# Fitting an antibody Fv to an acidic face of GrlR

Burying a carboxylate costs it its water, so an antibody that covers an acidic surface has to offer something in return while also fitting the uncharged groups nearby. That was the problem posed by this site on GrlR, a type III secretion system negative regulator from Variovorax. Its strands carry glutamate and aspartate beside leucine, threonine and asparagine, and the flanking loops add charges of both signs.

Target sequence: MKNGIYESTFTTNVGNLGKGTILINRNLFVGADALHFYRGEIDRSDGELNVLMEVTRHNFAADSPLGRDPIFTLNWSGTSLGNETFKLSCEPAGSGVRIYASGTLLKAFE

Starting Fv: VH: QITLKESGPTLVKPTQTLTLTCTFSGFSPETEVVKISWIRQPPGKALEWLALIDSDDNKYNNPSLKSRLTVTKDTSKNQVVLTMTNMDPVDTATYYCARVWFYYVLYYWGQGTLVTVSS VL: DIQMTQSPSSLSTSVGDRVTITCRASQGINKRLAWYQQKPGKAPKLLIYEANLLRSGVASRFSGSGSGTDFTFTISSLQPEDVATYFCQQTLELPLTFGQGTKLEIK

Modelled complex:
């Protein structure tokens, strides 16, 4: 993955959850959307991506589609297509719902 | 693809200094933030954390051993080096290096090297 | 320092049985807990991190639960290849600390 700013779209099998902005620098990332901050680390192995993402809710004025916990962790797995896009999925523990994230590079750092 | 490997002497006499090298491959400090930890395990006993060096060259030693431990990093060689002074037979253990992931998860481990301390 | 107390120290059971191992932290660690499997003569292998997240490639019969101070590791149906020692680790802060381990054997 190129270092840069990505737009990530989050969906489920039953609807769209919204979009976020993710800044990727090497194996680290930070990001945000209207409800949450994101930070974490990317592991790449044999063409696969594994992502540990800490989610911190910063906006309690609206309901979160991710539940009520103010801080929690998601494990994403998936692939990159070239070095400018990714497709990931995770199933939050106890949710019974699979969430998909697809990301596209908006602006490279270099 | 990602590997860590410990190297160094397998037999050390009491009072000698142990030097172990962790050589890692399959990732680059240029493209990734790299944190490495040293852990040991005496035969049949629990794991004991020894030291950690982070991507900013900050070094952290187990307080119970701190004066005996030095950890350094050579990014040009993809190596982290552990030095442990004044070895004693109770320090006989398998020594591991591991790559630290988000929080302090030990995600990738080396195969370990058994170090025996005896006269 | 955060001390980790693991029980039982050993366990012998039959193939197909449910296995439960517990780990207790001396203070709250949220979900900052990992579980490792170690087979004889081998390095530990990470199975579970953040209390309940499986590492990629780990069989679904392994699971973890808990938060705060009390954590549980479960094998839903024991297989012969699961004979190993299992360790918990708090991942919150330095110094890193581990449970004493649970040696799992088949009757």
């Amino acid at each position: 993955m190129k270092n840069g700013i990505y737009e990530s779209t989050f969906t489920t099998n039953v609807g769209n959850l919204g979009k976020g902005t993710i800044l990727i620098n090497r194996n680290l990332f930070v990001g945000a959307d209207a409800l949450h901050f994101y930070r974490g680390e990317i592991d790449r192995s044999d063409g696969e991506l594994n992502v540990l993402m800490e989610v911190t809710r910063h906006n309690f004025a609206a309901d979160s589609p991710l539940g009520r916990d103010p801080i929690f962790t998601l494990n994403w797995s998936g692939t990159s297509l070239g070095n400018e896009t990714f497709k990931l999925s995770c199933e939050p523990a106890g949710s019974g719902v699979r969430i998909y994230a697809s990301g596209t590079l908006l602006k490279a750092f270099e | 693809q990602i590997t860590l490997k410990e190297s160094g002497p397998t037999l050390v006499k009491p009072t000698q200094t142990l030097t172990l090298t962790c050589t890692f491959s399959g990732f680059s400090p240029e493209t990734e933030v790299v944190k490495i930890s040293w852990i040991r395990q005496p035969p049949g006993k629990a794991l004991e954390w020894l030291a950690l060096i982070d991507s900013d060259d900050n070094k952290y030693n187990n307080p119970s051993l701190k004066s005996r431990l030095t950890v350094t990093k050579d990014t040009s060689k993809n190596q982290v080096v552990l030095t442990m002074t004044n070895m004693d037979p109770v320090d006989t253990a398998t020594y591991y290096c591991a790559r630290v992931w988000f929080y302090y998860v030990l995600y990738y481990w080396g195969q370990g090297t058994l170090v025996t301390v005896s006269s | 320092d955060i001390q980790m107390t693991q029980s039982p120290s050993s366990l012998s059971t039959s193939v197909g049985d449910r296995v439960t191992i517990t780990c207790r932290a001396s203070q709250g660690i949220n979900k900052r807990l990992a579980w490792y499997q170690q087979k004889p003569g081998k390095a530990p292998k990470l199975l579970i991190y953040e209390a309940n997240l499986l590492r990629s490639g780990v069989a679904s019969r392994f699971s973890g639960s808990g938060s705060g101070t009390d954590f549980t590791f479960t094998i839903s149906s024991l297989q012969p290849e699961d004979v190993a020692t299992y360790f918990c680790q708090q991942t919150l802060e330095l110094p890193l600390t581990f449970g004493q381990g649970t040696k799992l054997e088949i009757k």

All structures and binding outcomes described here were computed, not measured. Residues are numbered sequentially along each chain rather than by an antibody convention.

## 1. Heavy-chain R99M and Y103K

The CDR-H3 mutations R99M and Y103K gave a poorer predicted binder than the starting design, which remained the running best. Heavy-chain Y103 had packed against target E54 and hydrogen-bonded to it, while R99 only grazed target N27 and E41. The variant could not be placed reliably, so the lost tyrosine contacts were only a possible cause.

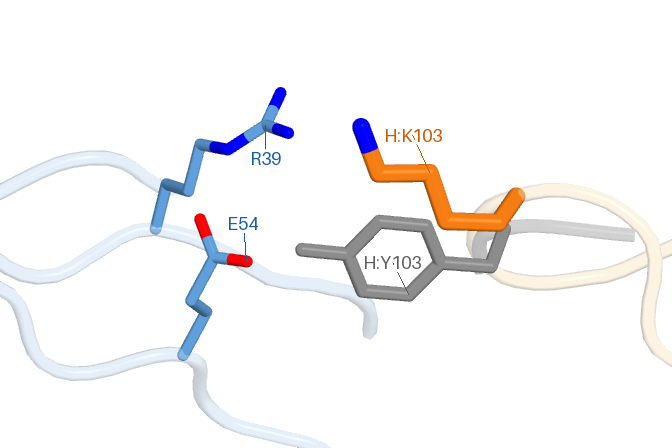
Heavy-chain Y103K overlaid on the earlier pose, with the old side chain gray, the new one orange, and target R39 and E54 blue. Here and below, any dashes link polar atoms that lie close in one sampled model; the text follows the consensus of the predictions, so the two can differ.

## 2. Heavy-chain Y108R and light-chain N52S

Combining heavy-chain Y108R with light-chain N52S was predicted to be harmful. The CDR-H3 tyrosine had rested on target D43 and hydrogen-bonded to it, whereas the CDR-L2 asparagine scarcely reached target A93. Arginine can pair with aspartate in principle, but no dependable pose emerged to show such a pairing.

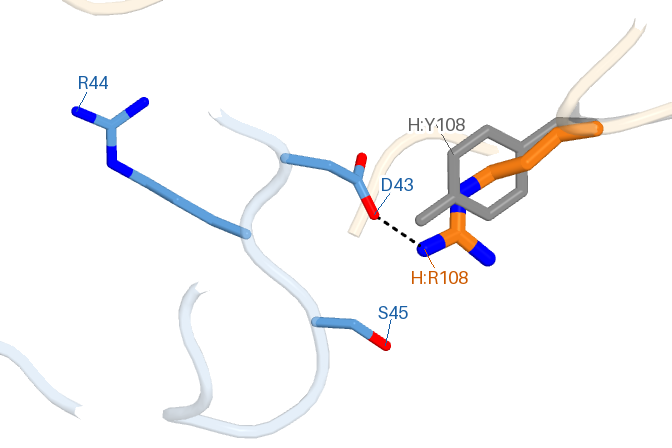
Heavy-chain Y108R beside target D43, R44 and S45.

## 3. Heavy-chain F102A and Y107K

With F102A and Y107K in CDR-H3, the modelled interface improved, and this variant became the running best. Alanine gave up the phenylalanine's packing on target R39, G40, L52 and E54 but kept the backbone hydrogen bond to E41. Lysine replaced a barely engaged tyrosine and formed salt bridges with target D43 and D46. The charge pairing plausibly outweighed the lost packing, although neither mutation was tested alone.

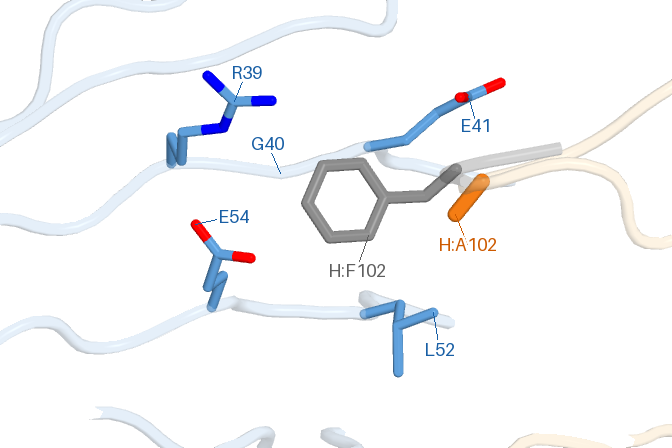
Heavy-chain F102A with target R39, G40, E41, L52 and E54.

## 4. Heavy-chain A102F and Y103R

The variant carrying heavy-chain A102F and Y103R ranked lower than the running best. It restored one ring but removed the tyrosine that lay against target L52 and hydrogen-bonded to E54. Its binding geometry was uncertain. As in variant 1, a positive charge seemed a poor substitute for that tyrosine, though both tests included another mutation.

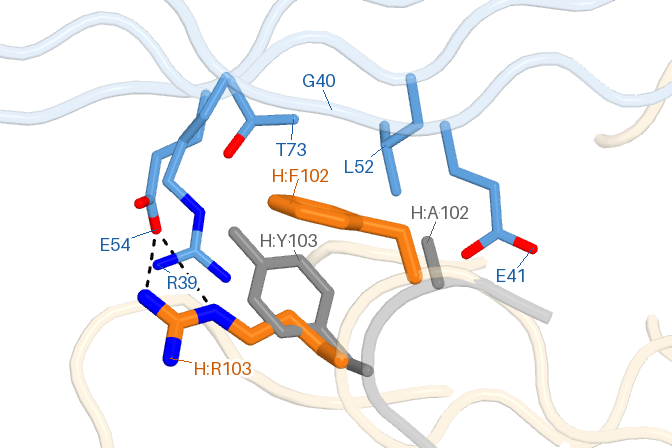
Heavy-chain A102F and Y103R near target R39, E41, L52 and E54.

## 5. Heavy-chain W101F and V105I

Together, W101F and V105I in CDR-H3 made a far better predicted binder, and both were carried forward. Phenylalanine kept the tryptophan's packing on target E41 and D43 but not on L52, which the new isoleucine just brushed. The valine had made no steady contact. Light-chain R32 also lost a salt bridge to target E54. These contacts did not explain so large a gain; a better-seated loop was one possibility.

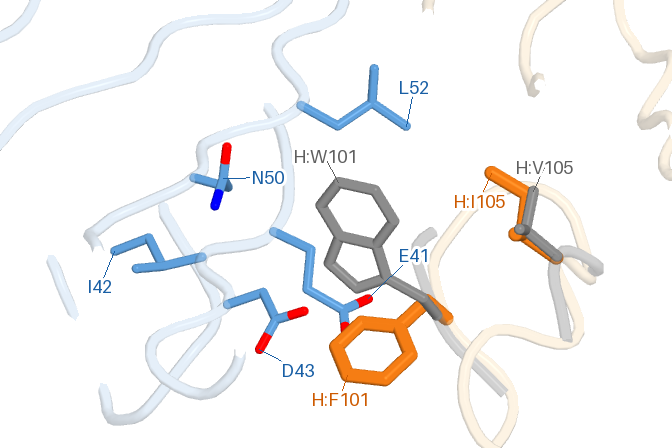
Heavy-chain W101F and V105I facing target E41, D43, N50 and L52.

## 6. Heavy-chain R99E and F101L

Heavy-chain R99E with F101L ranked far lower, and no trustworthy pose was obtained. The arginine had only skimmed target N27, while the phenylalanine had covered target E41 and D43. Reversing a charge near an acidic surface could have caused repulsion, and losing the ring could have loosened the packing, but the effects could not be separated.

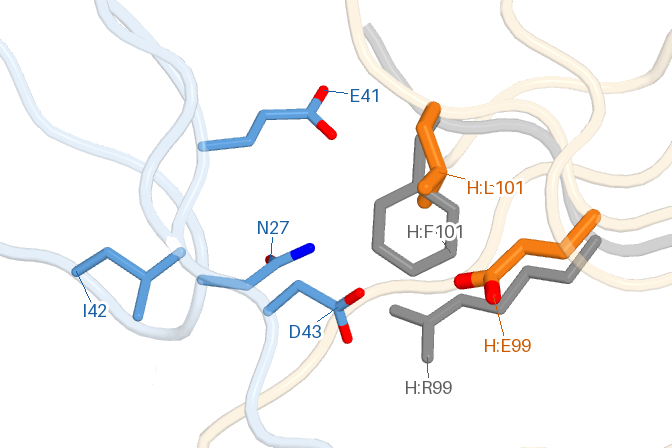
Heavy-chain F101L and R99E with target N27, E41, I42 and D43.

## 7. Heavy-chain F101K and light-chain L53H

The modelled interface deteriorated sharply with heavy-chain F101K and light-chain L53H. Both kept their predecessors' packing, and the lysine added salt bridges to target E41 and D43 while the histidine added a hydrogen bond to target N75. Meanwhile, heavy-chain K107 and Y108 lost their polar links to target D46. The new bonds may not have repaid those losses and the cost of stripping water from a lysine.

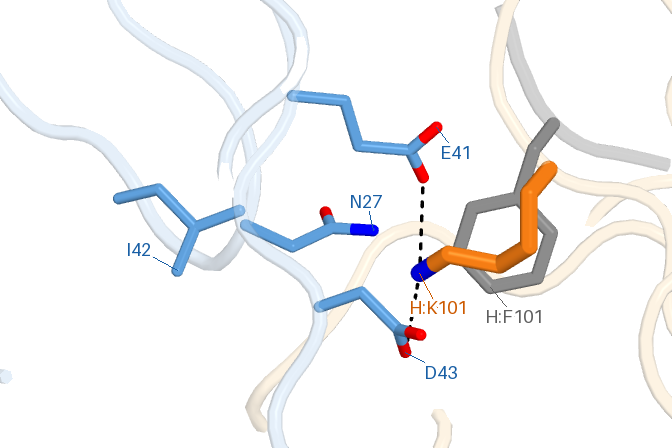
Heavy-chain F101K among target N27, E41, I42 and D43.

## 8. Heavy-chain S55D

On its own, S55D in CDR-H2 was predicted to be harmless but no help, and it was not kept. The serine had no lasting target contact, whereas aspartate formed a salt bridge with target R26. An ion pair on a loop often gains little over hydration of the separate charges, which may have applied here.

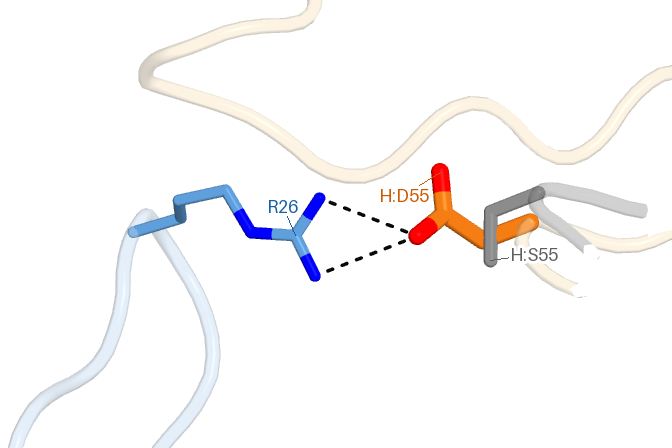
Heavy-chain S55D opposite target R26.

## 9. Heavy-chain E32Y and light-chain L53I

Heavy-chain E32Y plus light-chain L53I ranked about level with the running best, which stayed in place. In CDR-H1, tyrosine replaced glancing contacts with packing on target N27 and a hydrogen bond to the backbone of target R44. Isoleucine met target N75 as leucine had. Heavy-chain R99 gained a salt bridge to target E41 while K107 lost its bridge to target D46, so gains and losses may have cancelled.

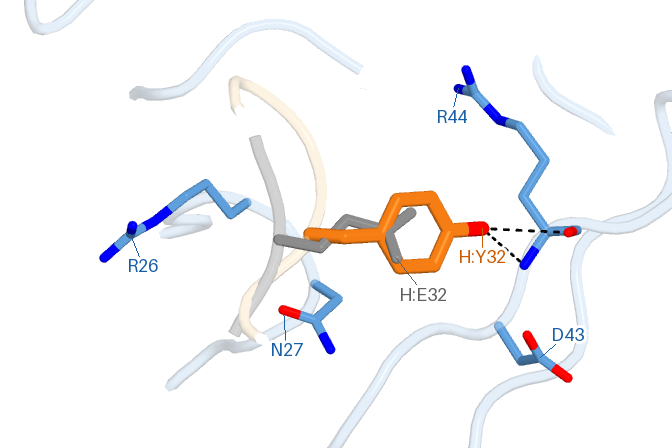
Heavy-chain E32Y alongside target R26, N27, D43 and R44.

## 10. Heavy-chain Y108S

The single mutation Y108S produced a poorer predicted binder. The tyrosine had hydrogen-bonded to target D43 and D46 and packed against D43 and S45, but serine held no stable contact. Neighbouring heavy-chain K107 also let go of target D46. Serine's hydroxyl apparently lacked the reach provided by the ring, and new salt bridges from heavy-chain K35 and R99 did not make up the difference.

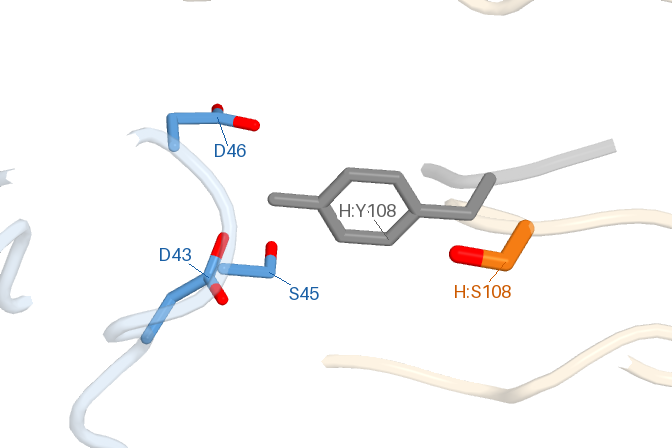
Heavy-chain Y108S near target D43, S45 and D46.

## 11. Heavy-chain Y103I and light-chain N52I

Pairing heavy-chain Y103I with light-chain N52I was predicted to be harmful. The heavy-chain isoleucine kept neither the tyrosine's packing on target L52 nor its hydrogen bond to E54. Light-chain position 52 remained at the fringe of target A93, so the missing tyrosine was the likelier cause.

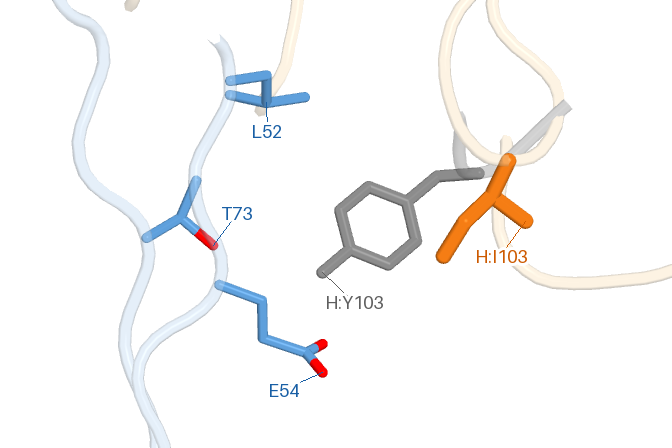
Heavy-chain Y103I with target L52, E54 and T73.

## 12. Heavy-chain E32D and K107F

When heavy-chain E32D and K107F were introduced, the modelled interface deteriorated. Aspartate engaged more closely than glutamate, packing on target N27 and pairing with R44. Phenylalanine still lay against target D43 but could not replace the lysine's salt bridges to D43 and D46, and heavy-chain Y108 lost its bond to target D46. Like variant 3, this suggested that positive charge suited heavy-chain position 107.

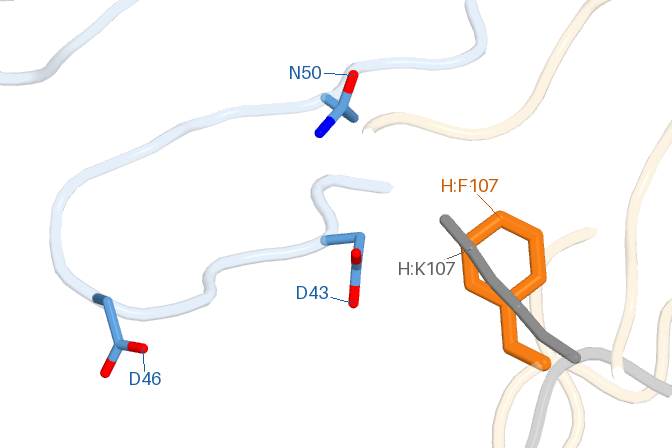
Heavy-chain K107F beside target D43, D46 and N50.

## 13. Heavy-chain F101L and Y108H

A far poorer predicted binder resulted from heavy-chain F101L and Y108H. Leucine retained contact with target E41 and D43, though without a flat ring to lay across them. Histidine hydrogen-bonded to target S45 in place of the tyrosine's bonds to D43 and D46. That was the clearest loss, but F101L had also featured in the large drop of variant 6 and may have contributed.

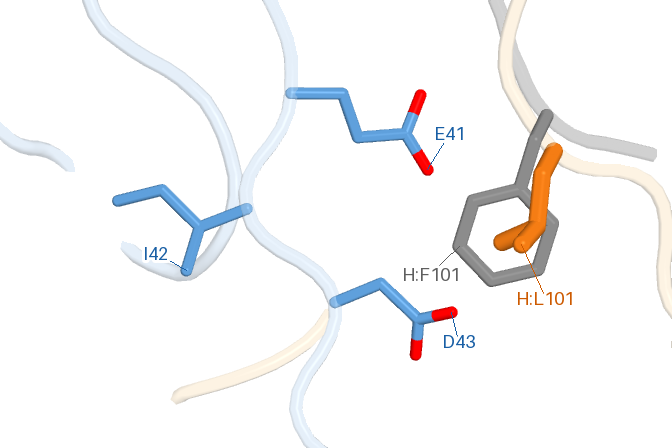
Heavy-chain F101L against target E41, I42 and D43.

## 14. Heavy-chain T31V and light-chain E50Y

Heavy-chain T31V with light-chain E50Y was predicted to be very harmful. The threonine had lightly touched target R26 and N27, whereas the CDR-L2 glutamate had packed on target L52 and hydrogen-bonded to T73. A bulky tyrosine might have crowded that spot, but the variant's placement was too uncertain to tell.

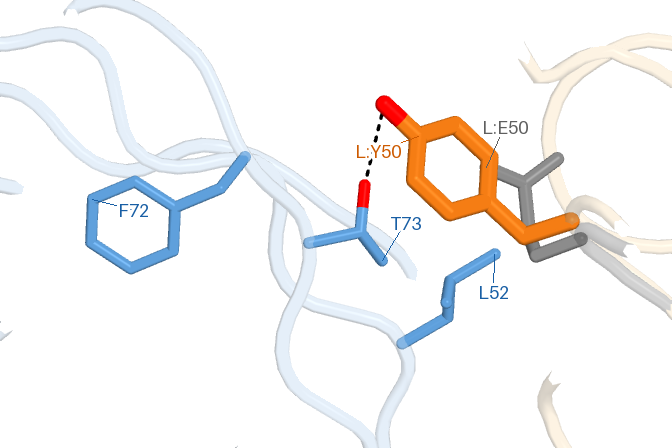
Light-chain E50Y near target L52, F72 and T73.

## 15. Heavy-chain Y108F

Y108F, which removed only a hydroxyl from the heavy chain, ranked lower. The ring still rested on target S45, but the hydrogen bonds to target D43 and D46 disappeared, as did the packing on D43. Taken with Y108S, this implied that the position needed both the hydroxyl and the ring that presented it to the carboxylates.

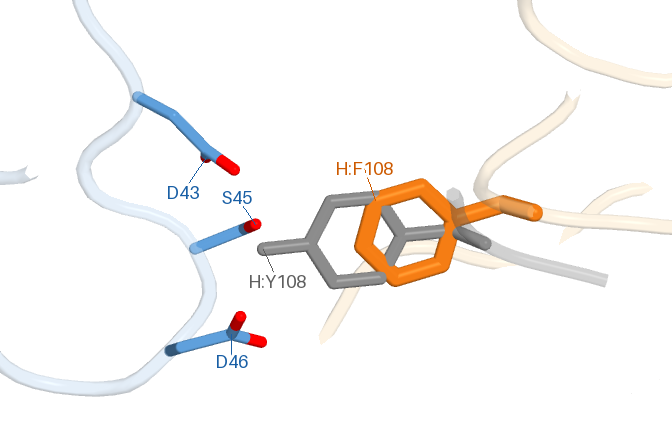
Heavy-chain Y108F with target D43, S45 and D46.

## 16. Heavy-chain F101I and light-chain L53F

Heavy-chain F101I and light-chain L53F gave a comparable predicted binder and were not adopted. Isoleucine barely reached target E41 and D43, and heavy-chain K107 lost its bridge to target D46. The light-chain phenylalanine, however, spread across target L52, T73, L74 and N75, where leucine had met only N75. Broader light-chain packing may have offset the looser CDR-H3.

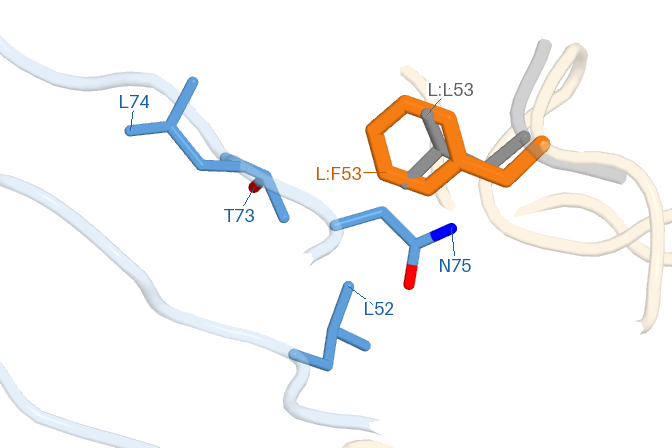
Light-chain L53F facing target L52, T73, L74 and N75.

## 17. Heavy-chain A102F and Y103F

The ranking hardly moved with heavy-chain A102F and Y103F, so the running best was retained. F102 regained packing on target R39, G40, L52 and E54. F103 lost the hydrogen bond to target E54 but packed against it and L52. Either the ring mattered more than the hydroxyl at this position, or the added packing next door masked the loss.

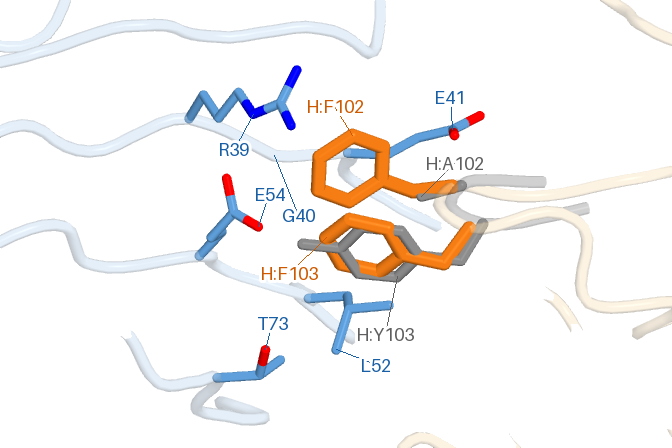
Heavy-chain A102F and Y103F with target R39, G40, E41, L52 and E54.

## 18. Light-chain L53V

With L53V alone in CDR-L2, the modelled interface improved greatly, and the variant became the running best. Valine packed on target N75 just as leucine had, so the local contact did not explain the gain. Elsewhere, heavy-chain K35 paired with target E41, F101 reached target L52, and V33 met target R26. Light-chain Y49 lost contacts with target L52 and N75, and heavy-chain Y108 lost its bond to target D46. Being smaller than leucine and the other replacements tried, valine may have let the Fv settle differently.

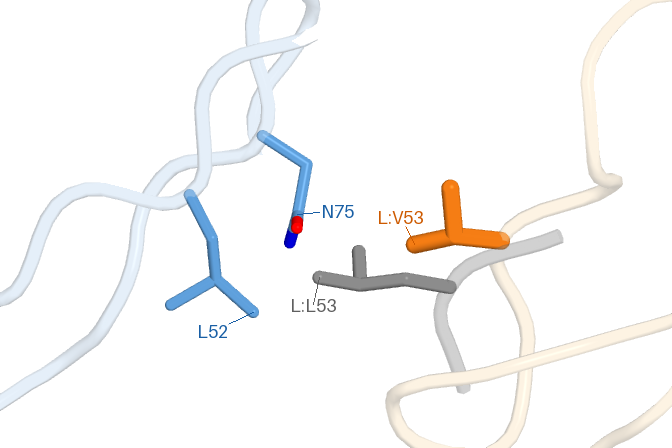
Light-chain L53V beside target L52 and N75.

## The resulting Fv

Variant 18 was the best overall and a far better predicted binder than the start, with a confidently modelled interface. It carried heavy-chain W101F, F102A, V105I and Y107K, and light-chain L53V.

Final Fv: VH: QITLKESGPTLVKPTQTLTLTCTFSGFSPETEVVKISWIRQPPGKALEWLALIDSDDNKYNNPSLKSRLTVTKDTSKNQVVLTMTNMDPVDTATYYCARVFAYYILKYWGQGTLVTVSS VL: DIQMTQSPSSLSTSVGDRVTITCRASQGINKRLAWYQQKPGKAPKLLIYEANVLRSGVASRFSGSGSGTDFTFTISSLQPEDVATYFCQQTLELPLTFGQGTKLEIK

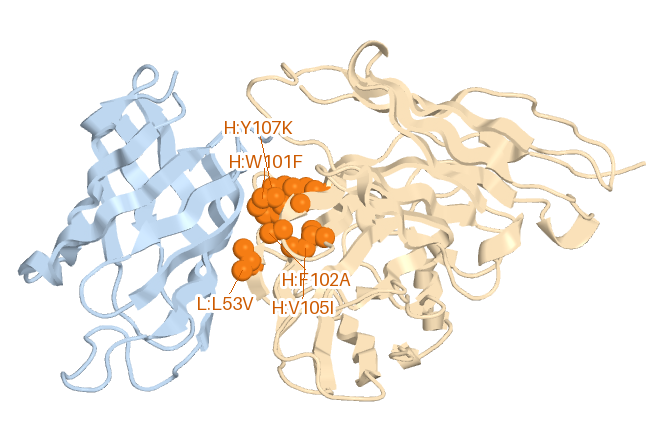
The final complex, with the target pale blue, the binder pale orange, and side chains that differ from the start as orange spheres.

## What the predictions favored

CDR-H3 carried the core of the modelled interface. The predictions favored phenylalanine at heavy-chain 101, lying across target E41, D43 and L52 and accompanied by heavy-chain I105, and an aromatic ring at heavy-chain 103 beside target L52 and E54. Alanine sufficed at heavy-chain 102, whose backbone bonded to target E41. Around target D43, S45 and D46, they favored lysine at heavy-chain 107 for salt bridges and tyrosine at 108 for packing and hydrogen bonding. Of these preferences, only the last was isolated by single mutations.

On the light chain, a compact valine at 53 was clearly preferred to leucine opposite target N75. The best design also kept light-chain E50 against target L52 and T73, with light-chain R55 and S56 engaging target D46 and E48 respectively.

The predictions argued against adding positive charge indiscriminately to match the acidic surface, since variants with lysine or arginine at heavy-chain 101, 103 or 108 all ranked lower. So did those with leucine at heavy-chain 101, a replaced heavy-chain R99 or tyrosine at light-chain 50, although all of these came with a second mutation. Extra contacts from CDR-H1 and CDR-H2 mutations brought no evident benefit. The favored arrangement was aromatic rings over the strands, a lysine and a tyrosine by the acidic loop, and a small hydrophobic side chain against target N75.